# Tuning a nanobody against the C-terminal domain of FtsZ

The target was an Arcobacteraceae protein containing the C-terminal domain of the cell division protein FtsZ. The binder was a 112-residue nanobody, numbered sequentially along its chain.

Target sequence: MNENIIVDDADYKTILSKGGRVERFSGSFHNNDSEESVLKPIMNDLKYAKGLLVKFTLSNEDLSLGDIEKFMIKINEITNKDAAIIFGVYYEDLKAGTFKCDILISGLPEN

Starting nanobody: EVQLVESGGGLVQAGGSLRLSCVASGIRIRFARLAWYRQPPGNERDWVATIYFGLTDYADSVKGRFTVSRDNAKNTLYLQMNSLEPEDTATYYCWDQARNIWGQGTLVTVSS

This is the structural model for those sequences.
Amino acid sequence: MNENIIVDDADYKTILSKGGRVERFSGSFHNNDSEESVLKPIMNDLKYAKGLLVKFTLSNEDLSLGDIEKFMIKINEITNKDAAIIFGVYYEDLKAGTFKCDILISGLPEN
Amino acid sequence: EVQLVESGGGLVQAGGSLRLSCVASGIRIRFARLAWYRQPPGNERDWVATIYFGLTDYADSVKGRFTVSRDNAKNTLYLQMNSLEPEDTATYYCWDQARNIWGQGTLVTVSS
């Protein structure tokens, strides 16, 4: 049985409290996509972030936590070990094999 | 609301072993960066060990003697402490890094 891992308002406040510049990332992907291809647009931001709120929304037909764990591991590897990282996982009626990823990134240095 | 509750502390002779537990509610520990800290009597809290995903790290003073692990099904973090020394006497706390939340602590006393 697949259960949501809920991110609440307190979690958003925690991440936004890191201050700095804020960026948002959203995309739709296949669970067979490589970690590098999914994360490429935000690779540099991940290195400098002080806070991340990472939300995955999985196809409820065929995906589970195991199918997207590689992306969570890669995000954790790239991101500074002192940064706050909060993950959420949700399930929706999406095309089989696909997931959405929405990431709030905070604490970035100013341009 | 996130809560962390430690248990398993007690009195043990030098050379002995204990396993501490930290039961979490309101979060899934599988996805949390969690740590063990300890506070010796009259001193500040010292870092002991960290776990996040499959990665662990240890303070030099406990490396080789202590092991951090987790049971995702029970949503519980463990600290296995072997070859205990009187210097390991402290209140042990678990900590959720992202939310800066501490448990209440569990006292470990190592007698010589």

The site on the target included a helical face (L65, E69, M72, I73, N76), the following loop (N80 to A83), a strand (A84 to F87), and I5 and D11 near the N-terminus. Structures and effects on binding were all judged from computer models, and none was measured. Each mutant was built from and compared with the best design so far, called the reference.

## 1. Q97->H

In the nanobody's CDR3, Q97 hydrogen-bonded to the backbone of target K81, D82 and A83. Histidine was predicted to diminish binding sharply. It kept two bonds but merely rested against D82, and binder R30 lost its salt bridge to target E69. A rigid ring probably suited this loop less well than a flexible amide.

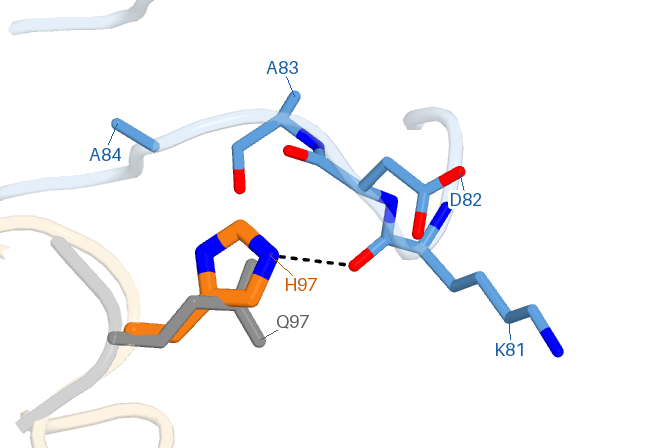
Q97->H beside target K81 to A84, with the old side chain gray, the new one orange and target residues blue. Here and below, any dashes link polar atoms that lie close in one sampled model; a bond that most other predictions lack is treated as absent in the text.

## 2. F53->M

F53, in CDR2, lay against target M72, I73, N76 and F87. The swap was predicted to be harmless but no improvement, so phenylalanine stayed. Methionine kept M72 and I73 and reached E69, suggesting that this patch could accept another hydrophobic shape.

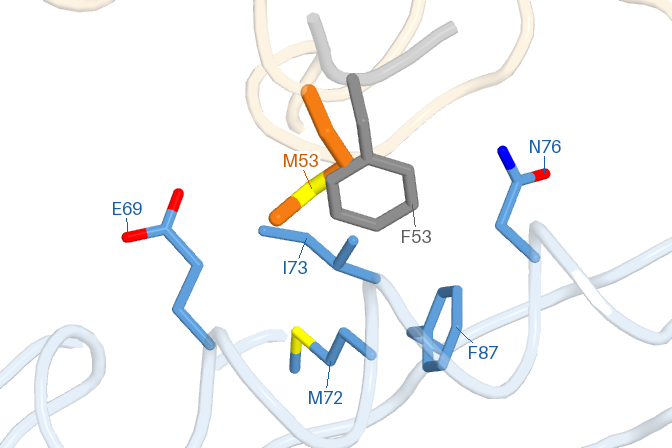
F53->M with target E69, M72, I73, N76 and F87.

## 3. F31->I/R99->N

F31, in CDR1, nestled among target I5, L65, M72 and F87, while R99, in CDR3, paired with D11 and touched I86. This mutant scored far below the reference. The nanobody shifted: I31 moved to target I86 and the F87 backbone, N99 only grazed T14 and K18, and binder R28 took over D11 as R30 lost E69. Either the missing ring or the missing charge could have unseated it.

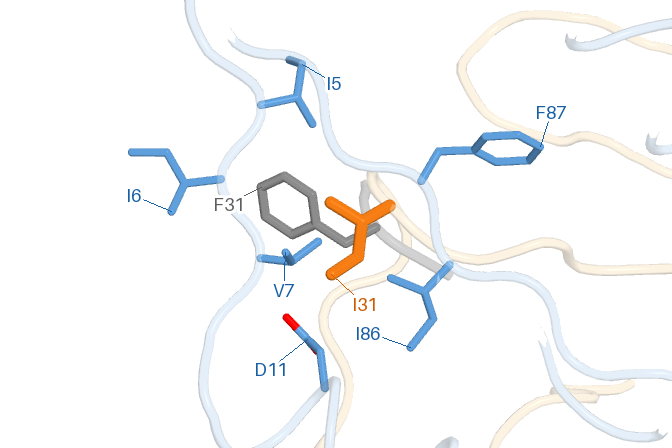
F31->I, with the old binder laid onto the new pose, near target I5, D11, I86 and F87.

## 4. R33->H/Y52->A

R33, in CDR1, hydrogen-bonded to target N76 and the backbone of N76, N80, K81 and A83. Y52, in CDR2, leaned on N76. Together the swaps were predicted to be very harmful. Both shorter side chains barely reached the target. The lost arginine network was a likely cause, though neither swap was tested alone.

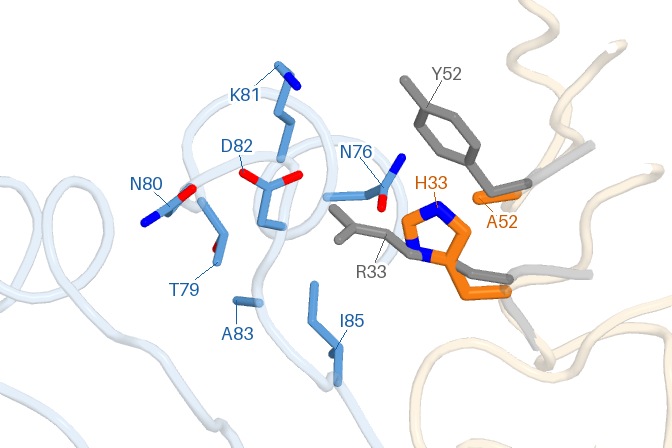
R33->H/Y52->A near target N76, N80, K81 and A83.

## 5. Y52->D

Tyrosine's only contact was with target N76. Aspartate was predicted to boost binding, and this mutant became the reference. D52 hydrogen-bonded to N76 and formed a salt bridge with target K81, so a short acid apparently complemented these polar neighbors better than a ring.

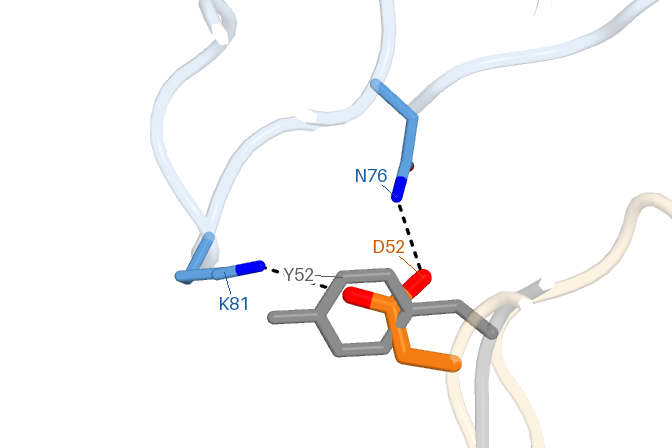
Y52->D with target N76 and K81.

## 6. F31->Y

In the new reference, F31 touched target I5, L65, E69 and M72. The mutant scored about level and was not kept. Tyrosine made the same contacts, its hydroxyl gaining no hydrogen bond to the target, while binder D52 lost its bridge to K81.

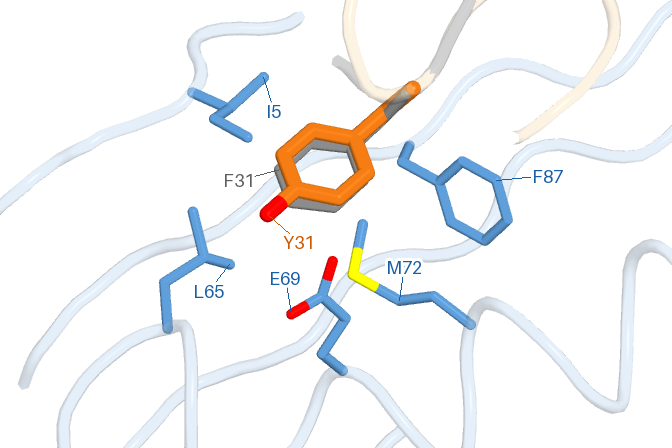
F31->Y among target I5, L65, E69, M72 and F87.

## 7. F31->Y/G54->D/D57->E

F31 occupied the same patch, and CDR2 residues G54 and D57 had no stable target contact. The combination scored above the reference, and all three swaps were carried forward. Y31 now hydrogen-bonded to target E69, E57 replaced D52 as the partner of target K81, and D54 remained free. Since tyrosine alone had been neutral, the gain probably needed a CDR2 swap, perhaps through glutamate's longer reach.

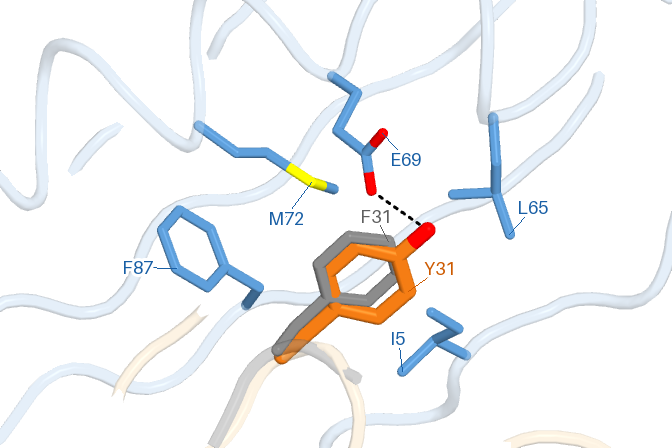
F31->Y in the triple mutant, with target I5, L65, E69 and M72.

## 8. R33->K/A98->P

R33 gripped the target loop, and A98, in CDR3, sat against target A84 and I86. The pair was predicted to leave binding about unchanged and was set aside. P98 kept alanine's contacts, but K33 bonded only to the K81 backbone, which binder Q97 released. The contacts did not explain this tolerance, although lysine did preserve a long, positive side chain.

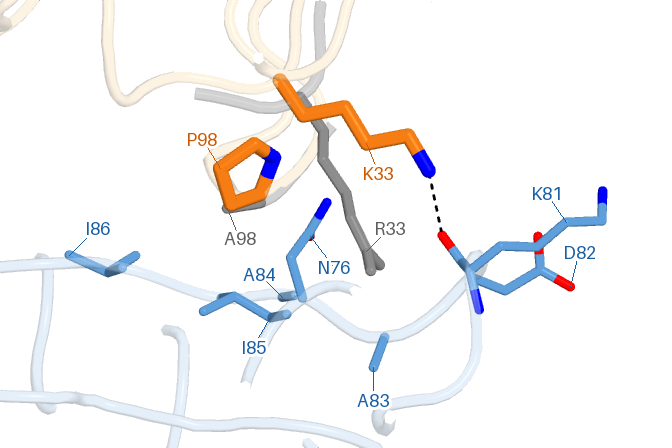
R33->K/A98->P with target N76, K81, A83, A84 and I86.

## 9. Y31->F/D54->R/E57->D

Y31 bonded to target E69, D54 had no steady partner, and E57 paired with target K81. These swaps were predicted to diminish binding. F31 lost the hydrogen bond and D57 the salt bridge. New contacts from R54 to target I73 and from binder R30 to L65 apparently did not compensate.

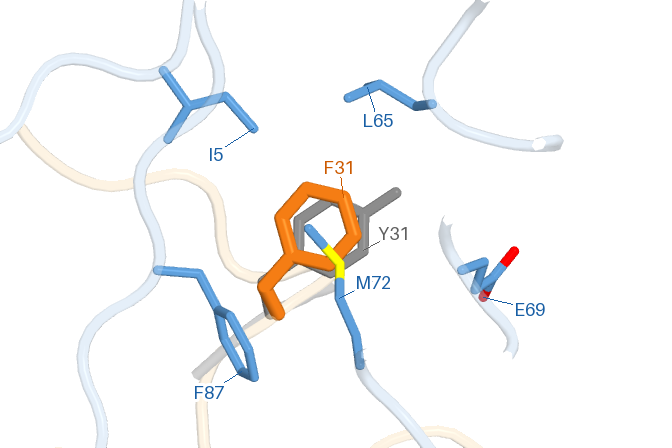
Y31->F with target I5, L65, E69, M72 and F87.

## 10. R30->E/Y31->M/F53->H

In CDR1, R30 and Y31 both engaged target E69, while F53 covered the helix nearby. The mutant scored far below the reference, and no reliable binding arrangement emerged. E30 may have repelled E69, but the two altered aromatic positions could also have contributed.

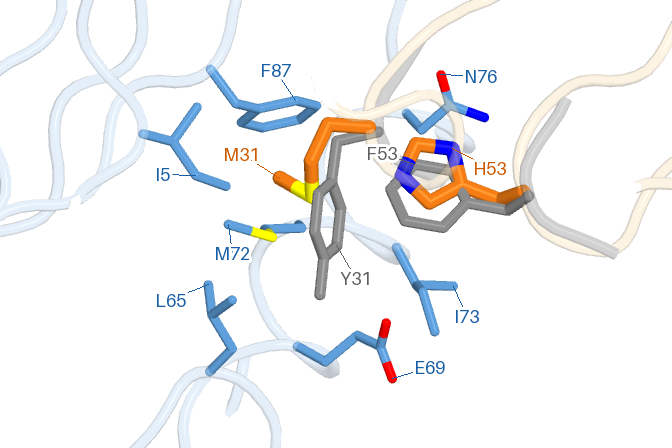
Y31->M/F53->H laid onto the earlier pose, near target L65, E69, M72, I73 and F87.

## 11. D52->W

D52 hydrogen-bonded to target N76. Tryptophan was predicted to be harmful. It spread over target M72, I73, N76 and F87, while binder F53 lost the last two. The large ring seemed to compete with its neighbor at the cost of a hydrogen bond.

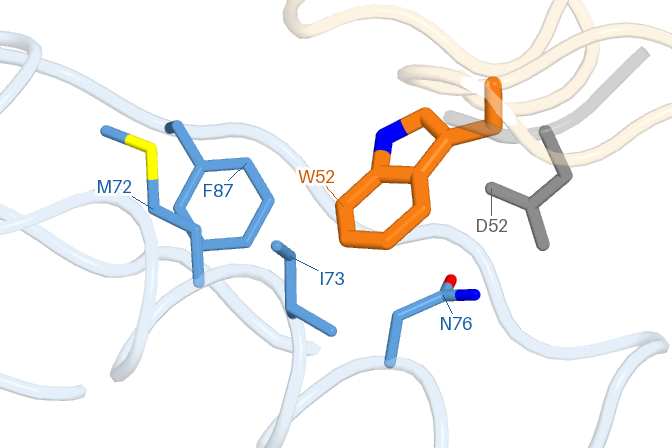
D52->W against target M72, I73, N76 and F87.

## 12. R33->S/Q97->R

R33 and Q97 both bonded to the target loop's backbone. A large drop in binding was predicted for this pair. S33 made no lasting contact, R97 held target K81 and A83 but missed D82, and binder D52 lost N76. An arginine at 97 apparently could not stand in for the one at 33.

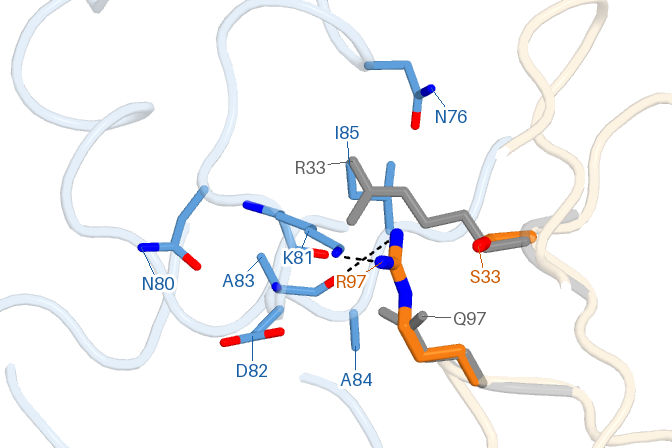
R33->S/Q97->R beside target N76 and N80 to A83.

## 13. D52->Q/E57->D/Q97->K

D52 bonded to target N76, E57 to K81, and Q97 to the loop backbone. The result scored well below the reference. Q52 and K97 touched the target without hydrogen bonds, D57 fell out of contact, and binder F53 lost target F87. Removing three polar attachments at once plausibly explained the large loss.

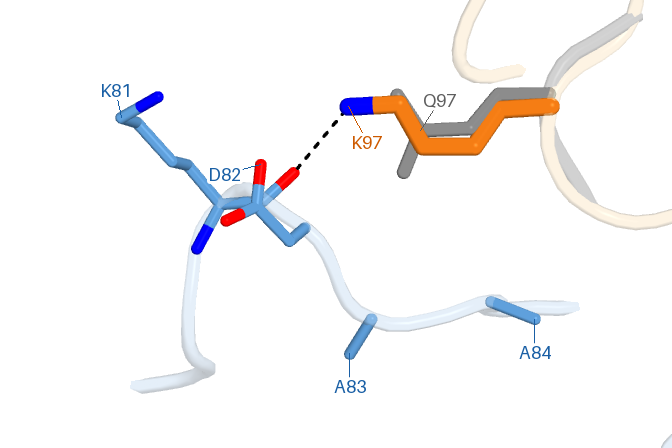
Q97->K beside target K81, D82, A83 and A84.

## 14. R28->K/R30->I/R33->Y

Of these CDR1 arginines, R28 paired with target E3 and touched I5, R30 paired with E69, and R33 held the loop. Replacing them was predicted to be severely harmful, and the model could not place the nanobody with confidence. Losing two positive charges may have mattered, but the swaps could not be separated.

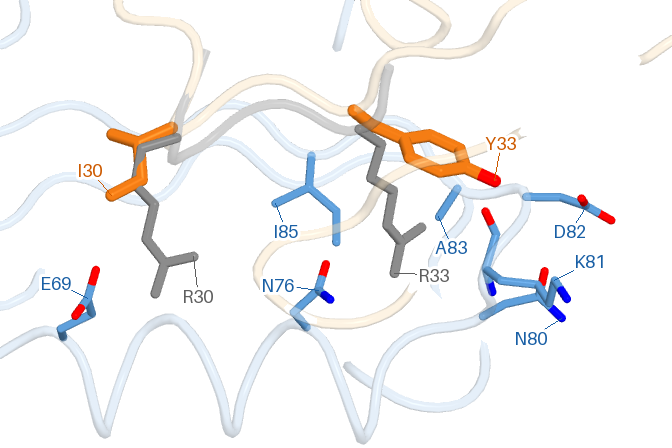
R30->I/R33->Y laid onto the earlier pose, near target E69, N76, K81 and A83.

## 15. Y31->F/D52->Y

Y31 and D52 hydrogen-bonded to target E69 and N76, respectively. Restoring the starting residues scored below the reference. Both rings touched the target without those bonds, and binder R33 and Q97 lost backbone bonds to A83 and D82. The returning tyrosine may have crowded the loop network.

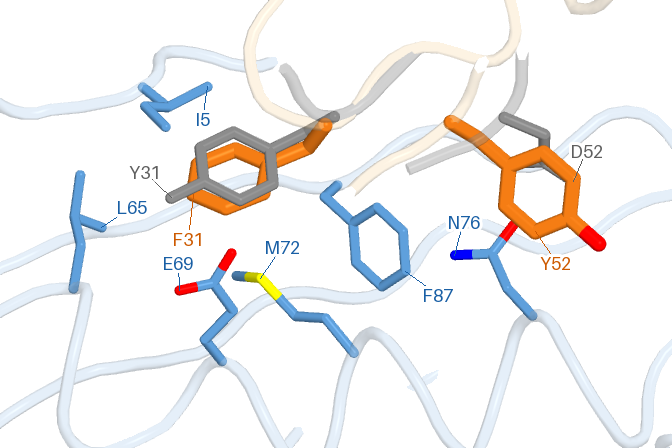
Y31->F/D52->Y with target L65, E69, M72, N76 and F87.

## 16. R30->L/R33->F/F53->W

R30 bridged to target E69, R33 bonded to the loop, and F53 rested on M72, I73, N76 and F87. The swaps were predicted to diminish binding greatly, leaving the pose uncertain. Leucine and phenylalanine could not supply arginine's polar bonds, and tryptophan's share of the loss was unknown.

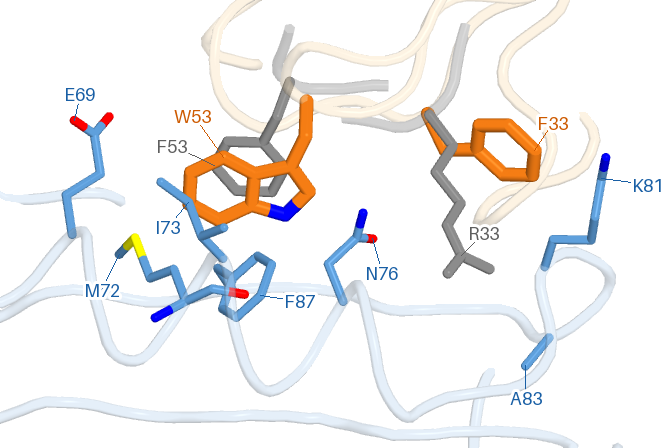
R33->F/F53->W laid onto the earlier pose, near target M72, N76, K81 and F87.

## 17. R28->V/Y31->R/R33->F

R28 engaged target E3 and I5, Y31 lay between I5 and the helix, and R33 reached the loop. This mutant fell far below the reference in score, with no dependable pose. Putting a charge into a largely hydrophobic patch and a ring against polar backbone could each have been costly.

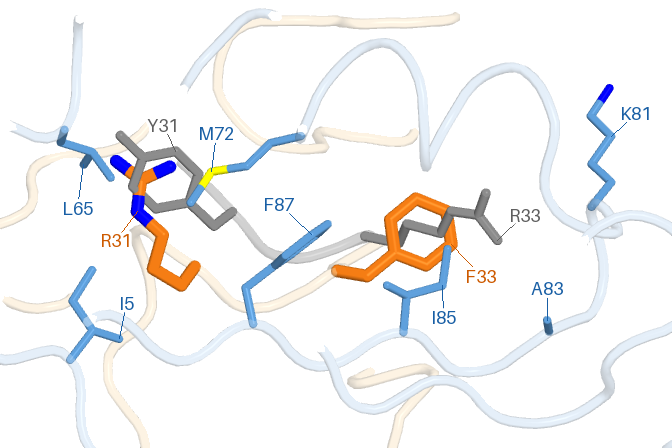
Y31->R/R33->F near target I5, L65, M72, K81 and A83.

## 18. R33->P

Besides its hydrogen bonds, R33 lay against target K81 and I85. Proline alone was predicted to be very harmful, and no trustworthy pose remained. This isolated position 33 as sensitive, though proline might have distorted the nanobody's backbone as well as removing the charge and hydrogen-bond donors.

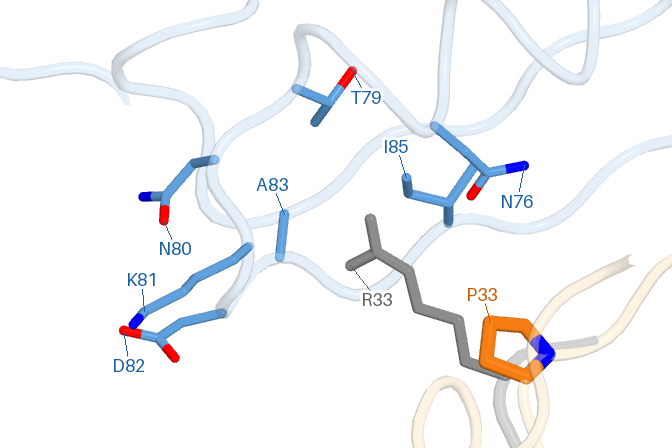
R33->P near target N76, N80, K81, A83 and I85.

## 19. D52->G/A98->G

D52 bonded to target N76, and A98 contacted target A84 and I86. The two glycines were predicted to be helpful, and both were kept. G52 bonded to N76 through its own backbone, while G98 lightly brushed target T14, I15 and A84 to I86. Less bulk may have let the loops settle closer, but neither swap could be credited alone.

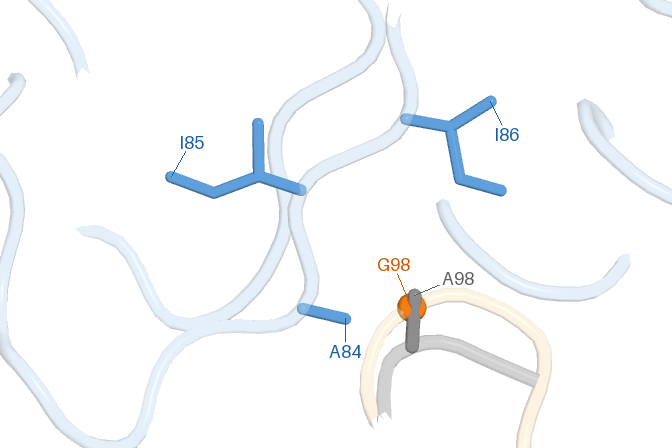
A98->G beside target A84, I85 and I86.

## What the predictions favored

Mutant 19 was the best design overall. It carried F31->Y/Y52->G/G54->D/D57->E/A98->G, scored far above the starting nanobody, and had a confidently modelled interface.

Final nanobody: EVQLVESGGGLVQAGGSLRLSCVASGIRIRYARLAWYRQPPGNERDWVATIGFDLTEYADSVKGRFTVSRDNAKNTLYLQMNSLEPEDTATYYCWDQGRNIWGQGTLVTVSS

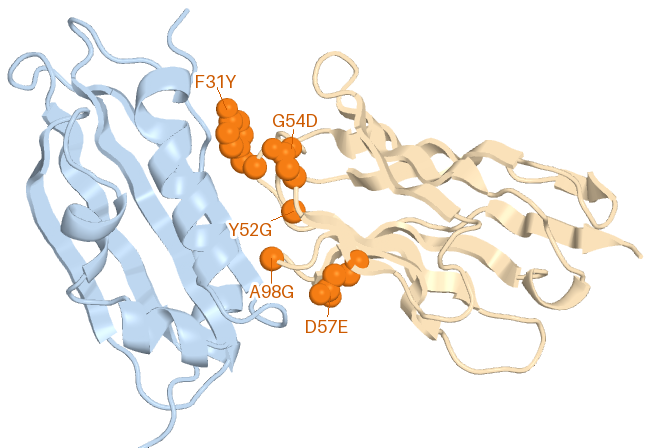
The final complex, with the target pale blue, the binder pale orange and side chains that differ from the start as orange spheres.

At the target loop, the predictions favored a long, positive side chain at binder position 33 and glutamine at 97, both donating hydrogen bonds to backbone. In the final model, R33 also reached target T79. Lysine at 33 was tolerated alongside P98, but every other mutant at 33 or 97 scored far lower, usually with other swaps present.

On the hydrophobic face, the favored residues were an aromatic at binder 31, with tyrosine able to reach target E69, and phenylalanine or methionine at 53. Beside target N76, position 52 did best when small and able to hydrogen-bond, as aspartate or as glycine accompanied by G98.

Around the rim, the best design matched charges: binder R28, R30 and R99 met target E3, E69 and D11, and binder E57 met K81. None of these was tested singly. The predictions argued against bulky rings at 52, shortening the acid at 57, and stripping polar partners from the target loop.